# A nanobody against a phage minor tail protein

The surface this nanobody covers is mostly an extended loop and the end of the helix leading into it, with a neighbouring strand and another helix at the margins. It belongs to a minor tail protein, or possibly one domain of it, from an unclassified Caudoviricetes phage. All structures and outcomes here are model predictions, and none has been checked by experiment.

Target sequence: MRQYARGYLAFCVKVGSHFKELLEEKGALREYNAETGADLGYLEAGSYGNQELFITTYCESAEPLEPKPVDVADFTEERMAVWRGQIQRFLRQAEIPPVNAIGFRIIADLDN

Starting nanobody: EVQLVESGGGLVQAGGSLRLSCVASGINFPTDMLAWYRQPPGNERDWVATIKLTRTDYADSVKGRFTVSRDNAKNTLYLQMNSLEPEDTATYYCWDLQTWIWGQGTLVTVSS

The two are predicted to dock like this:
Amino acid sequence: MRQYARGYLAFCVKVGSHFKELLEEKGALREYNAETGADLGYLEAGSYGNQELFITTYCESAEPLEPKPVDVADFTEERMAVWRGQIQRFLRQAEIPPVNAIGFRIIADLDN
Amino acid sequence: EVQLVESGGGLVQAGGSLRLSCVASGINFPTDMLAWYRQPPGNERDWVATIKLTRTDYADSVKGRFTVSRDNAKNTLYLQMNSLEPEDTATYYCWDLQTWIWGQGTLVTVSS
Repeated sequence: MRQYARGYLAFCVKVGSHFKELLEEKGALREYNAETGADLGYLEAGSYGNQELFITTYCESAEPLEPKPVDVADFTEERMAVWRGQIQRFLRQAEIPPVNAIGFRIIADLDN
Repeated sequence: EVQLVESGGGLVQAGGSLRLSCVASGINFPTDMLAWYRQPPGNERDWVATIKLTRTDYADSVKGRFTVSRDNAKNTLYLQMNSLEPEDTATYYCWDLQTWIWGQGTLVTVSS
């Protein structure tokens, strides 16, 4: 069986996984981005049939043995405040409660 | 000025019931999306229940045991908690989506 693994560094918030249809099929993120000029995305990540859903701004990934450089100087307070505001505004507009705090997370993803 | 004040927490034995209250001021109480969150000791804050107008939604772990409701005349949000389990031990917070304001929290301890 082939193993898949990927790590993410993301500025994000977790939301209920049942919102995936709203984000993907109904195009709520695409409409928000077109309307506001933001570049929000989403990330599904987890292990062995147990997936979590995140709304992201900054999101970078790496596969095993392929480390990716990150310039921490890019993570200014001003930029993070913009990202936080974009996520908050989207959540208000879409009426999606956050599961946890908005901020940076390291997220592991496994596929079986 | 927005203010959310939780009350009703305490010590209760497993299987018992407790009702939490959140008195709100400075928000558009009848129409805002309001929620309950909880923070178990040593863990992140987690979503419990949401109410907007007549719509309610619940985390899977509390469905069938917890009921969110409100009294618009008193600007008060309620959480009725039945069949309490030790895993329900947490500080419970109310929250308003539009203002992103949290209450100070009320502690619920469920003993086995």

Numbering runs sequentially along each chain and follows no antibody scheme. Each variant is compared with the working design, the best one up to that point.

At the start, the nanobody's framework residues Tyr37 and Trp47 lie along the target's Pro97–Val99 stretch, while framework Glu44 pairs with target Arg105. Met33 in CDR1 and Lys52 and Arg55 in CDR2 gather around target Glu95. CDR3 reaches from the loop onto the helix at target Arg92.

## Around target Glu95 and the helix end

The Met33Tyr form is predicted to perform worse than the working design. The tyrosine rests against target Glu95 as the methionine did, and the nanobody's Arg55 loses its salt bridge to that glutamate. A rigid ring may fit less comfortably here, though the contacts leave the cause uncertain.

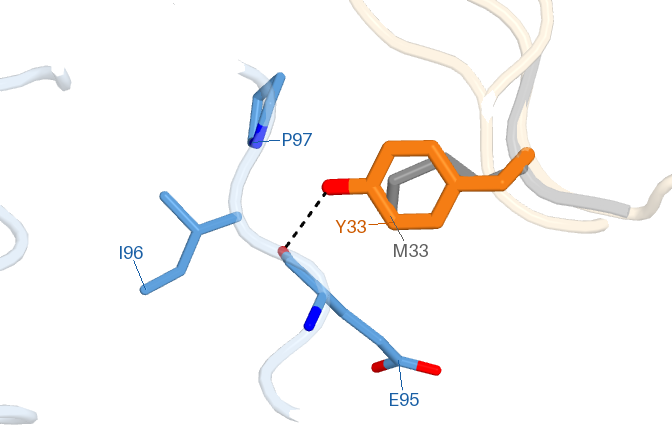
Met33Tyr beside target Glu95, Ile96 and Pro97, with the old side chain gray, the new one orange and target residues blue. The close-ups each come from a single predicted structure, whose polar contacts are dashed; the description keeps to bonds found in a majority of the models.

With Thr50Trp/Asp57Lys/Trp100Met, affinity will probably fall sharply. In CDR2, Trp50 and Lys57 press against target Pro97 and His18 respectively, which their predecessors only grazed. In CDR3, Met100 keeps the helix contacts with target Gln88, Leu91 and Arg92 but lacks the tryptophan's reach to target Pro98 and Ile102. The nanobody's Leu97 also loses its backbone hydrogen bond to Arg92. Losing the broad indole is a plausible cost, but the edits cannot be separated.

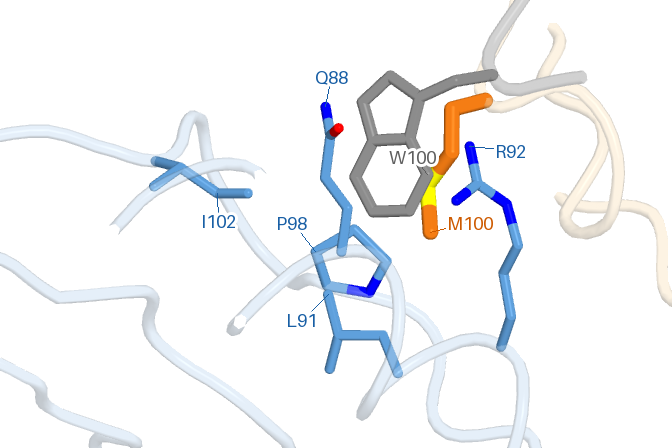
Trp100Met with target Gln88, Leu91, Arg92, Pro98 and Ile102.

The predicted effect of Met33Leu/Thr54Gly/Gln98Pro is favorable, and this becomes the working design. Leu33 takes over the contact with target Glu95, and CDR2 position 54 stays clear of the target. The nanobody's new Pro98 retains the backbone hydrogen bond to target Arg92 and may stiffen CDR3, though no single edit can be credited. Trp100 loses touch with target Ile102 and the Arg55 salt bridge goes, so neither seems essential.

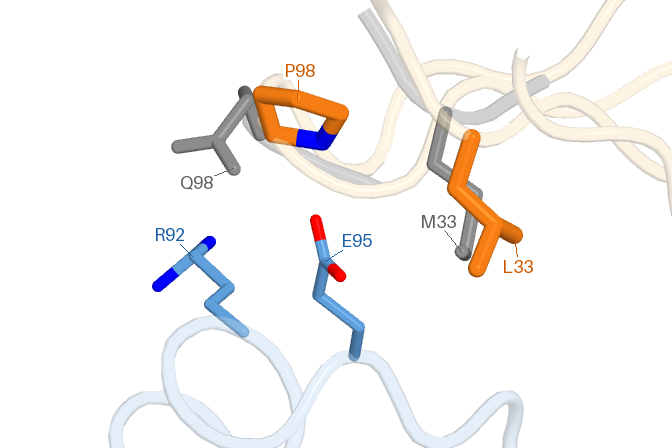
Met33Leu and Gln98Pro with target Arg92 and Glu95.

## CDR1, CDR2 and the CDR3 tip

In silico, the Asp32Asn variant's affinity is on par with the working design, and the edit is not kept. Neither side chain at this CDR1 position makes lasting contact with the target, which fits the indifference to charge.

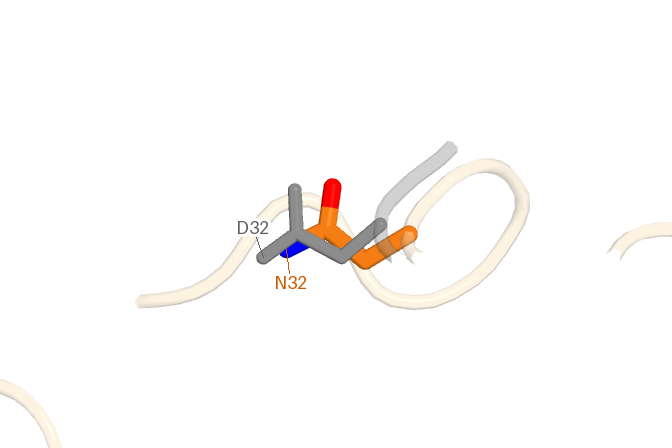
Asp32Asn, with no target residue near enough to draw.

The Asp57Gly/Leu97Ser/Pro98Ser variant will presumably bind much more weakly. In the working design, Asp57 now hydrogen-bonds to target His18, Leu97 lies against target Arg92 and Glu95, and the nanobody's Pro98 holds Arg92 through a backbone hydrogen bond. The edits remove a carboxylate, a hydrophobic side chain and a backbone constraint together, and the model finds no reliable binding arrangement.

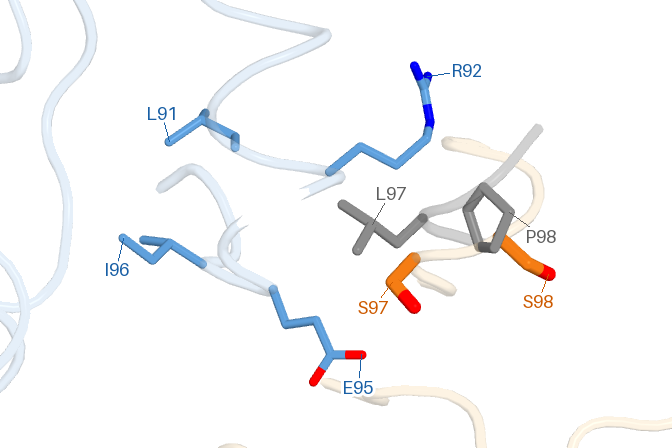
Leu97Ser and Pro98Ser with target Leu91, Arg92, Glu95 and Ile96.

Given Pro30Glu/Leu53Gly/Arg55Lys, the model expects improved binding, and all three edits are carried forward. None of these positions, the first in CDR1 and the others in CDR2, engages the target consistently before or after. The contacts do not explain the gain, which might come from loop conformation.

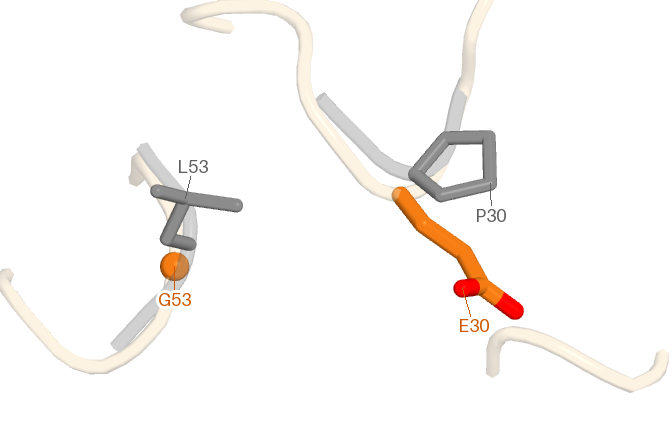
Pro30Glu and Leu53Gly, with no target residue within drawing range.

The Lys52Arg/Leu97Glu/Pro98Glu form is predicted to perform far worse than the working design. No dependable complex emerges. Arginine preserves the charge that Lys52 offers target Glu95, but the CDR3 edits replace the residues holding target Arg92 with glutamates. These might seem good partners for an arginine, yet position 97 also touches Glu95, where repulsion is likely.

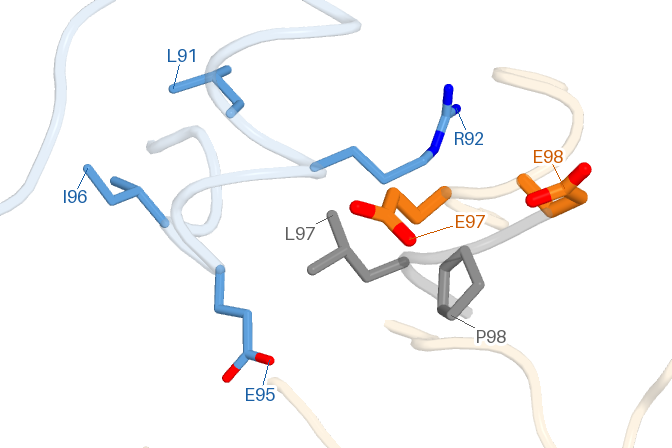
Leu97Glu and Pro98Glu with target Leu91, Arg92, Glu95 and Ile96.

With Thr50Ser/Lys52Glu/Leu97Met, affinity will probably drop steeply. The model again cannot place the nanobody with confidence. Thr50 only skimmed target Pro97, but Lys52Glu puts a like charge where there was a salt bridge to target Glu95. That is an obvious suspect, although exchanging branched Leu97 for a flexible methionine may also contribute.

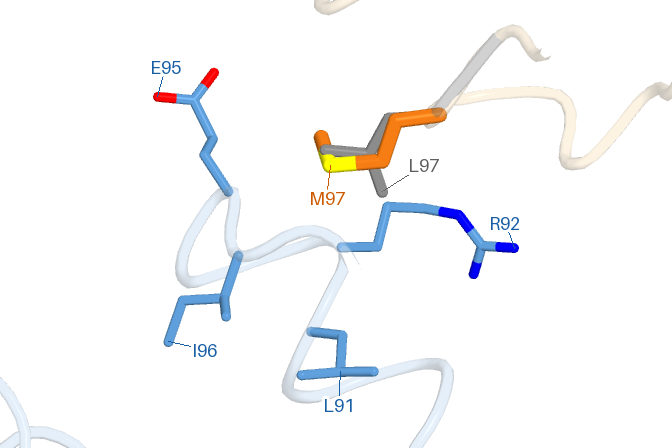
Leu97Met, laid onto the earlier design's pose, with target Leu91, Arg92, Glu95 and Ile96.

## Facing target Pro97 and Arg92

The computed effect of Thr50Asp is favorable, and it joins the working design. Like the threonine, the aspartate only brushes target Pro97. Elsewhere, the nanobody's Glu44 gains a contact with target Asn100, and Leu33 leaves target Glu95 and now sits against Pro97. The benefit belongs to this edit, but it seems indirect, perhaps a small reseating on the loop.

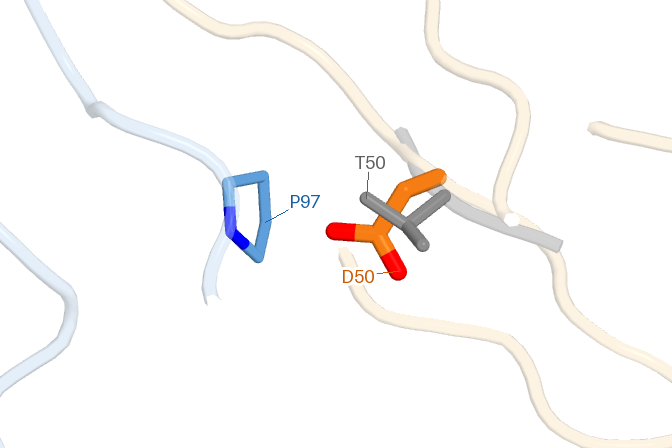
Thr50Asp beside target Pro97.

In silico, the Leu97Tyr variant's affinity declines markedly. The leucine fitted against target Arg92 and Glu95, whereas the tyrosine yields no trustworthy placement. The space where helix meets loop may be too tight for a ring.

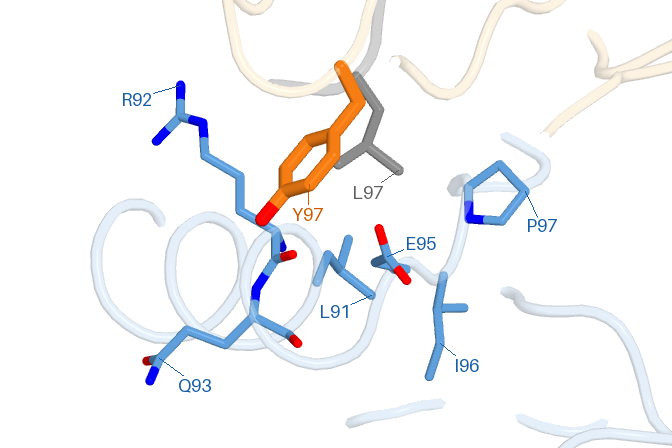
Leu97Tyr, superposed on the earlier design's pose, with target Leu91, Arg92, Gln93 and Glu95 to Pro97.

The Leu33Met/Asp50Thr/Lys55Arg variant, which restores three starting residues, will presumably bind much more weakly. Met33 contacts target Glu95 where Leu33 met target Pro97, Thr50 settles against that proline, and Arg55 stays away from the target, as the lysine did. The nanobody's Glu44 lets go of target Asn100, and its Leu97 of Glu95. Undoing Thr50Asp probably accounts for part of the loss.

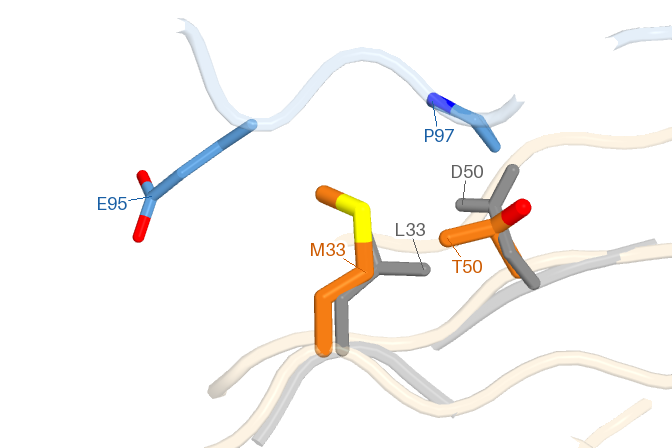
Leu33Met and Asp50Thr with target Glu95 and Pro97.

Given Leu97Phe, the model expects greatly diminished binding. The leucine's fit against target Arg92 and Glu95 gives way to a complex too uncertain to interpret. Since phenylalanine fares like tyrosine, the ring itself is a likelier problem than the hydroxyl.

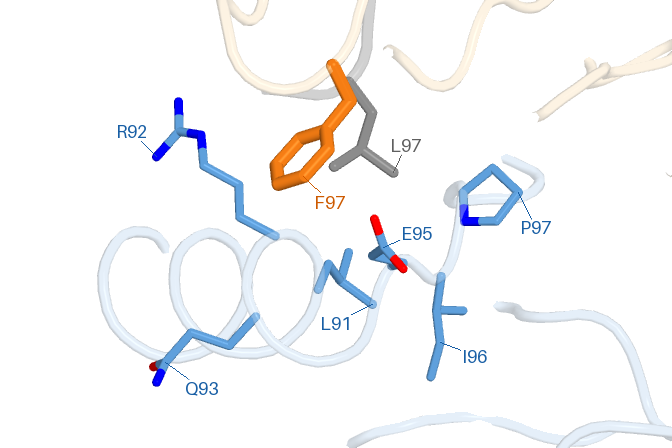
Leu97Phe, overlaid on the earlier design's pose, with target Leu91, Arg92, Gln93 and Glu95 to Pro97.

The Leu97Val form is predicted to perform far worse than the working design. The shorter valine keeps target Glu95 and picks up target Pro97, but no longer reaches Arg92. The nanobody's Leu33 gains a backbone hydrogen bond to Glu95, yet its Asp32 comes close to that like charge, its Trp95 loses Pro97 and its Glu44 loses target Asn100. With both larger and smaller hydrophobes faring poorly, position 97 appears to select for shape.

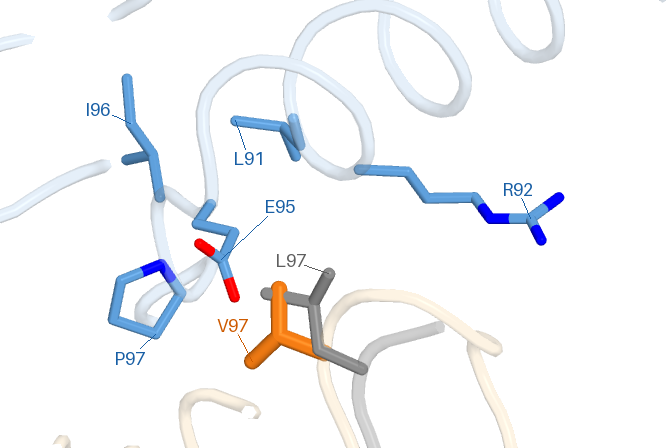
Leu97Val with target Leu91, Arg92, Glu95, Ile96 and Pro97.

## CDR2 at target Glu95 and His18, with its neighbours

With Lys52Arg, affinity will probably stay put, so the lysine remains. Arginine makes the same salt bridge and close contact with target Glu95, and the nanobody's Leu97 adds a contact with target Pro97. Either positive side chain seems to serve, which points to the CDR3 glutamates as the trouble in Lys52Arg/Leu97Glu/Pro98Glu.

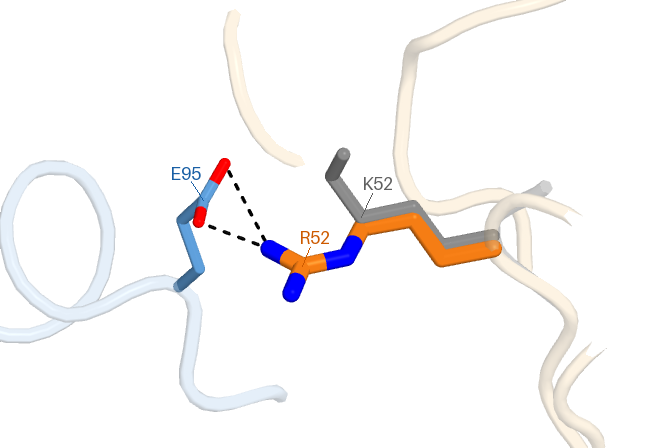
Lys52Arg beside target Glu95.

The predicted effect of Asp50Ala/Asp57Tyr/Leu97Ile is strongly detrimental. Ala50 loses even the light touch on target Pro97, and Tyr57 merely grazes target His18 where the aspartate made a hydrogen bond. Ile97 trades target Arg92 and Glu95 for Pro97. The nanobody's Leu33 gains contacts with target Glu95 and Ile96, but its Trp95 and Glu44 lose the same partners as with Val97. The resemblance suggests that β-branching at 97 shifts the fit, though the other edits may share responsibility.

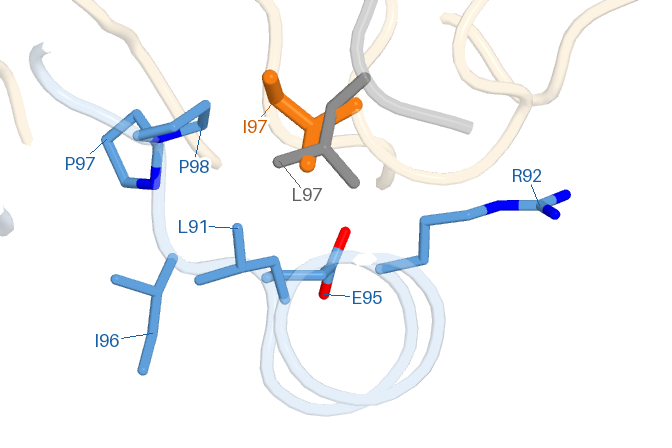
Leu97Ile with target Leu91, Arg92 and Glu95 to Pro98.

In silico, the Lys52Tyr/Asp57Leu/Pro98Glu variant's affinity falls far below the working design's, and no convincing complex forms. Tyrosine cannot make the salt bridge to target Glu95, leucine cannot hydrogen-bond to target His18, and CDR3 loses its proline beside target Arg92. Any of these could matter.

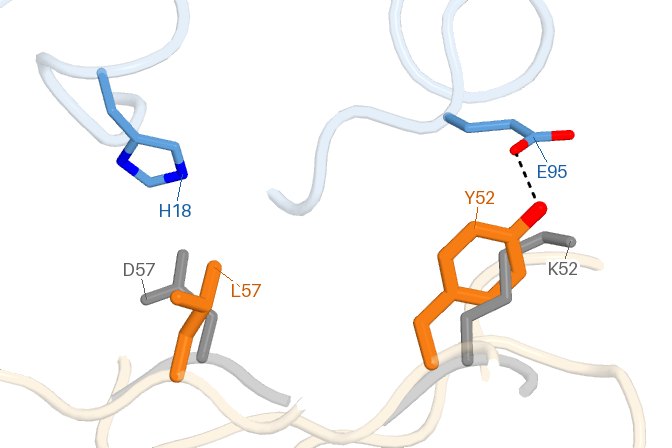
Lys52Tyr and Asp57Leu with target His18 and Glu95.

The Leu33Asn/Asp50Thr/Leu97Val variant will presumably show much weaker binding. The model settles on no clear pose. Val97 was already costly alone, and this variant also gives up Asp50 and puts a polar amide where Leu33 met target Pro97.

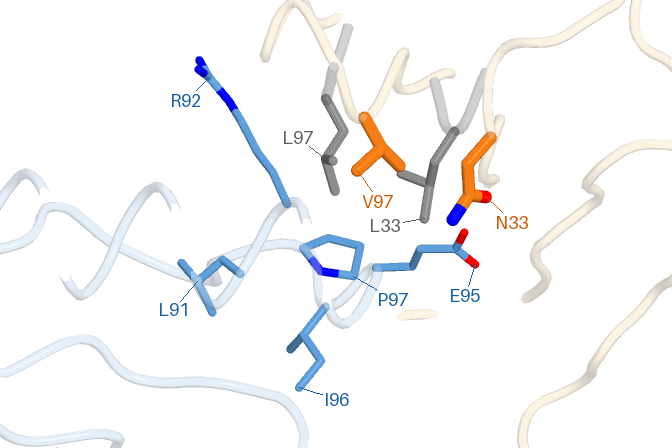
Leu97Val and Leu33Asn with target Leu91, Arg92, Glu95, Ile96 and Pro97.

## The whole interface

The best design overall carries Pro30Glu/Met33Leu/Thr50Asp/Leu53Gly/Thr54Gly/Arg55Lys/Gln98Pro. It is predicted to bind far better than the starting nanobody, and its interface is modelled with confidence.

Final nanobody: EVQLVESGGGLVQAGGSLRLSCVASGINFETDLLAWYRQPPGNERDWVADIKGGKTDYADSVKGRFTVSRDNAKNTLYLQMNSLEPEDTATYYCWDLPTWIWGQGTLVTVSS

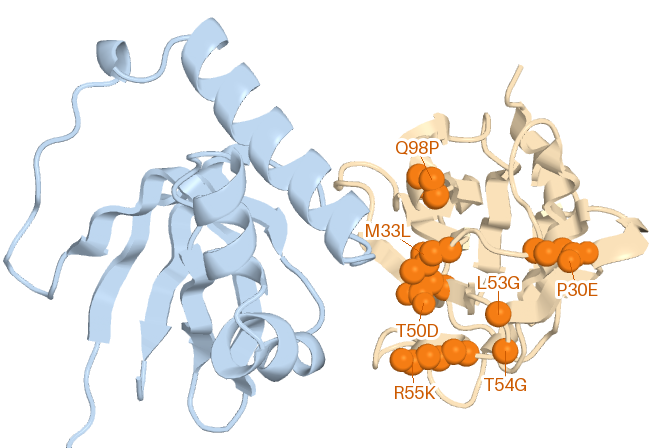
The final complex, with the target pale blue, the nanobody pale orange and side chains that differ from the start as orange spheres.

The predictions favor a binder that covers the target's Pro97–Val99 stretch with nonpolar surface, here from Leu33, Tyr37, Trp47 and Trp95. Tyr37 and Trp47 also hydrogen-bond to the loop's backbone, though none of these three aromatics was varied. At the helix end, the model prefers leucine at nanobody position 97 against target Arg92 and Glu95. Beside it, the nanobody's Pro98 keeps a backbone hydrogen bond to Arg92, and Trp100 spans helix and loop.

Around this core, the favored design offers target Glu95 a positive side chain at position 52, either lysine or arginine. It gives target His18 a hydrogen-bonding Asp57, and target Arg105 the untested framework Glu44. Aspartate is preferred to threonine at 50, despite little direct contact.

The predictions argue most clearly against aromatic rings or valine at nanobody position 97, and against tyrosine in place of Met33. Less certainly, because those edits came in combinations, they disfavor acidic residues facing target Glu95 and the replacement of Asp57 or Trp100.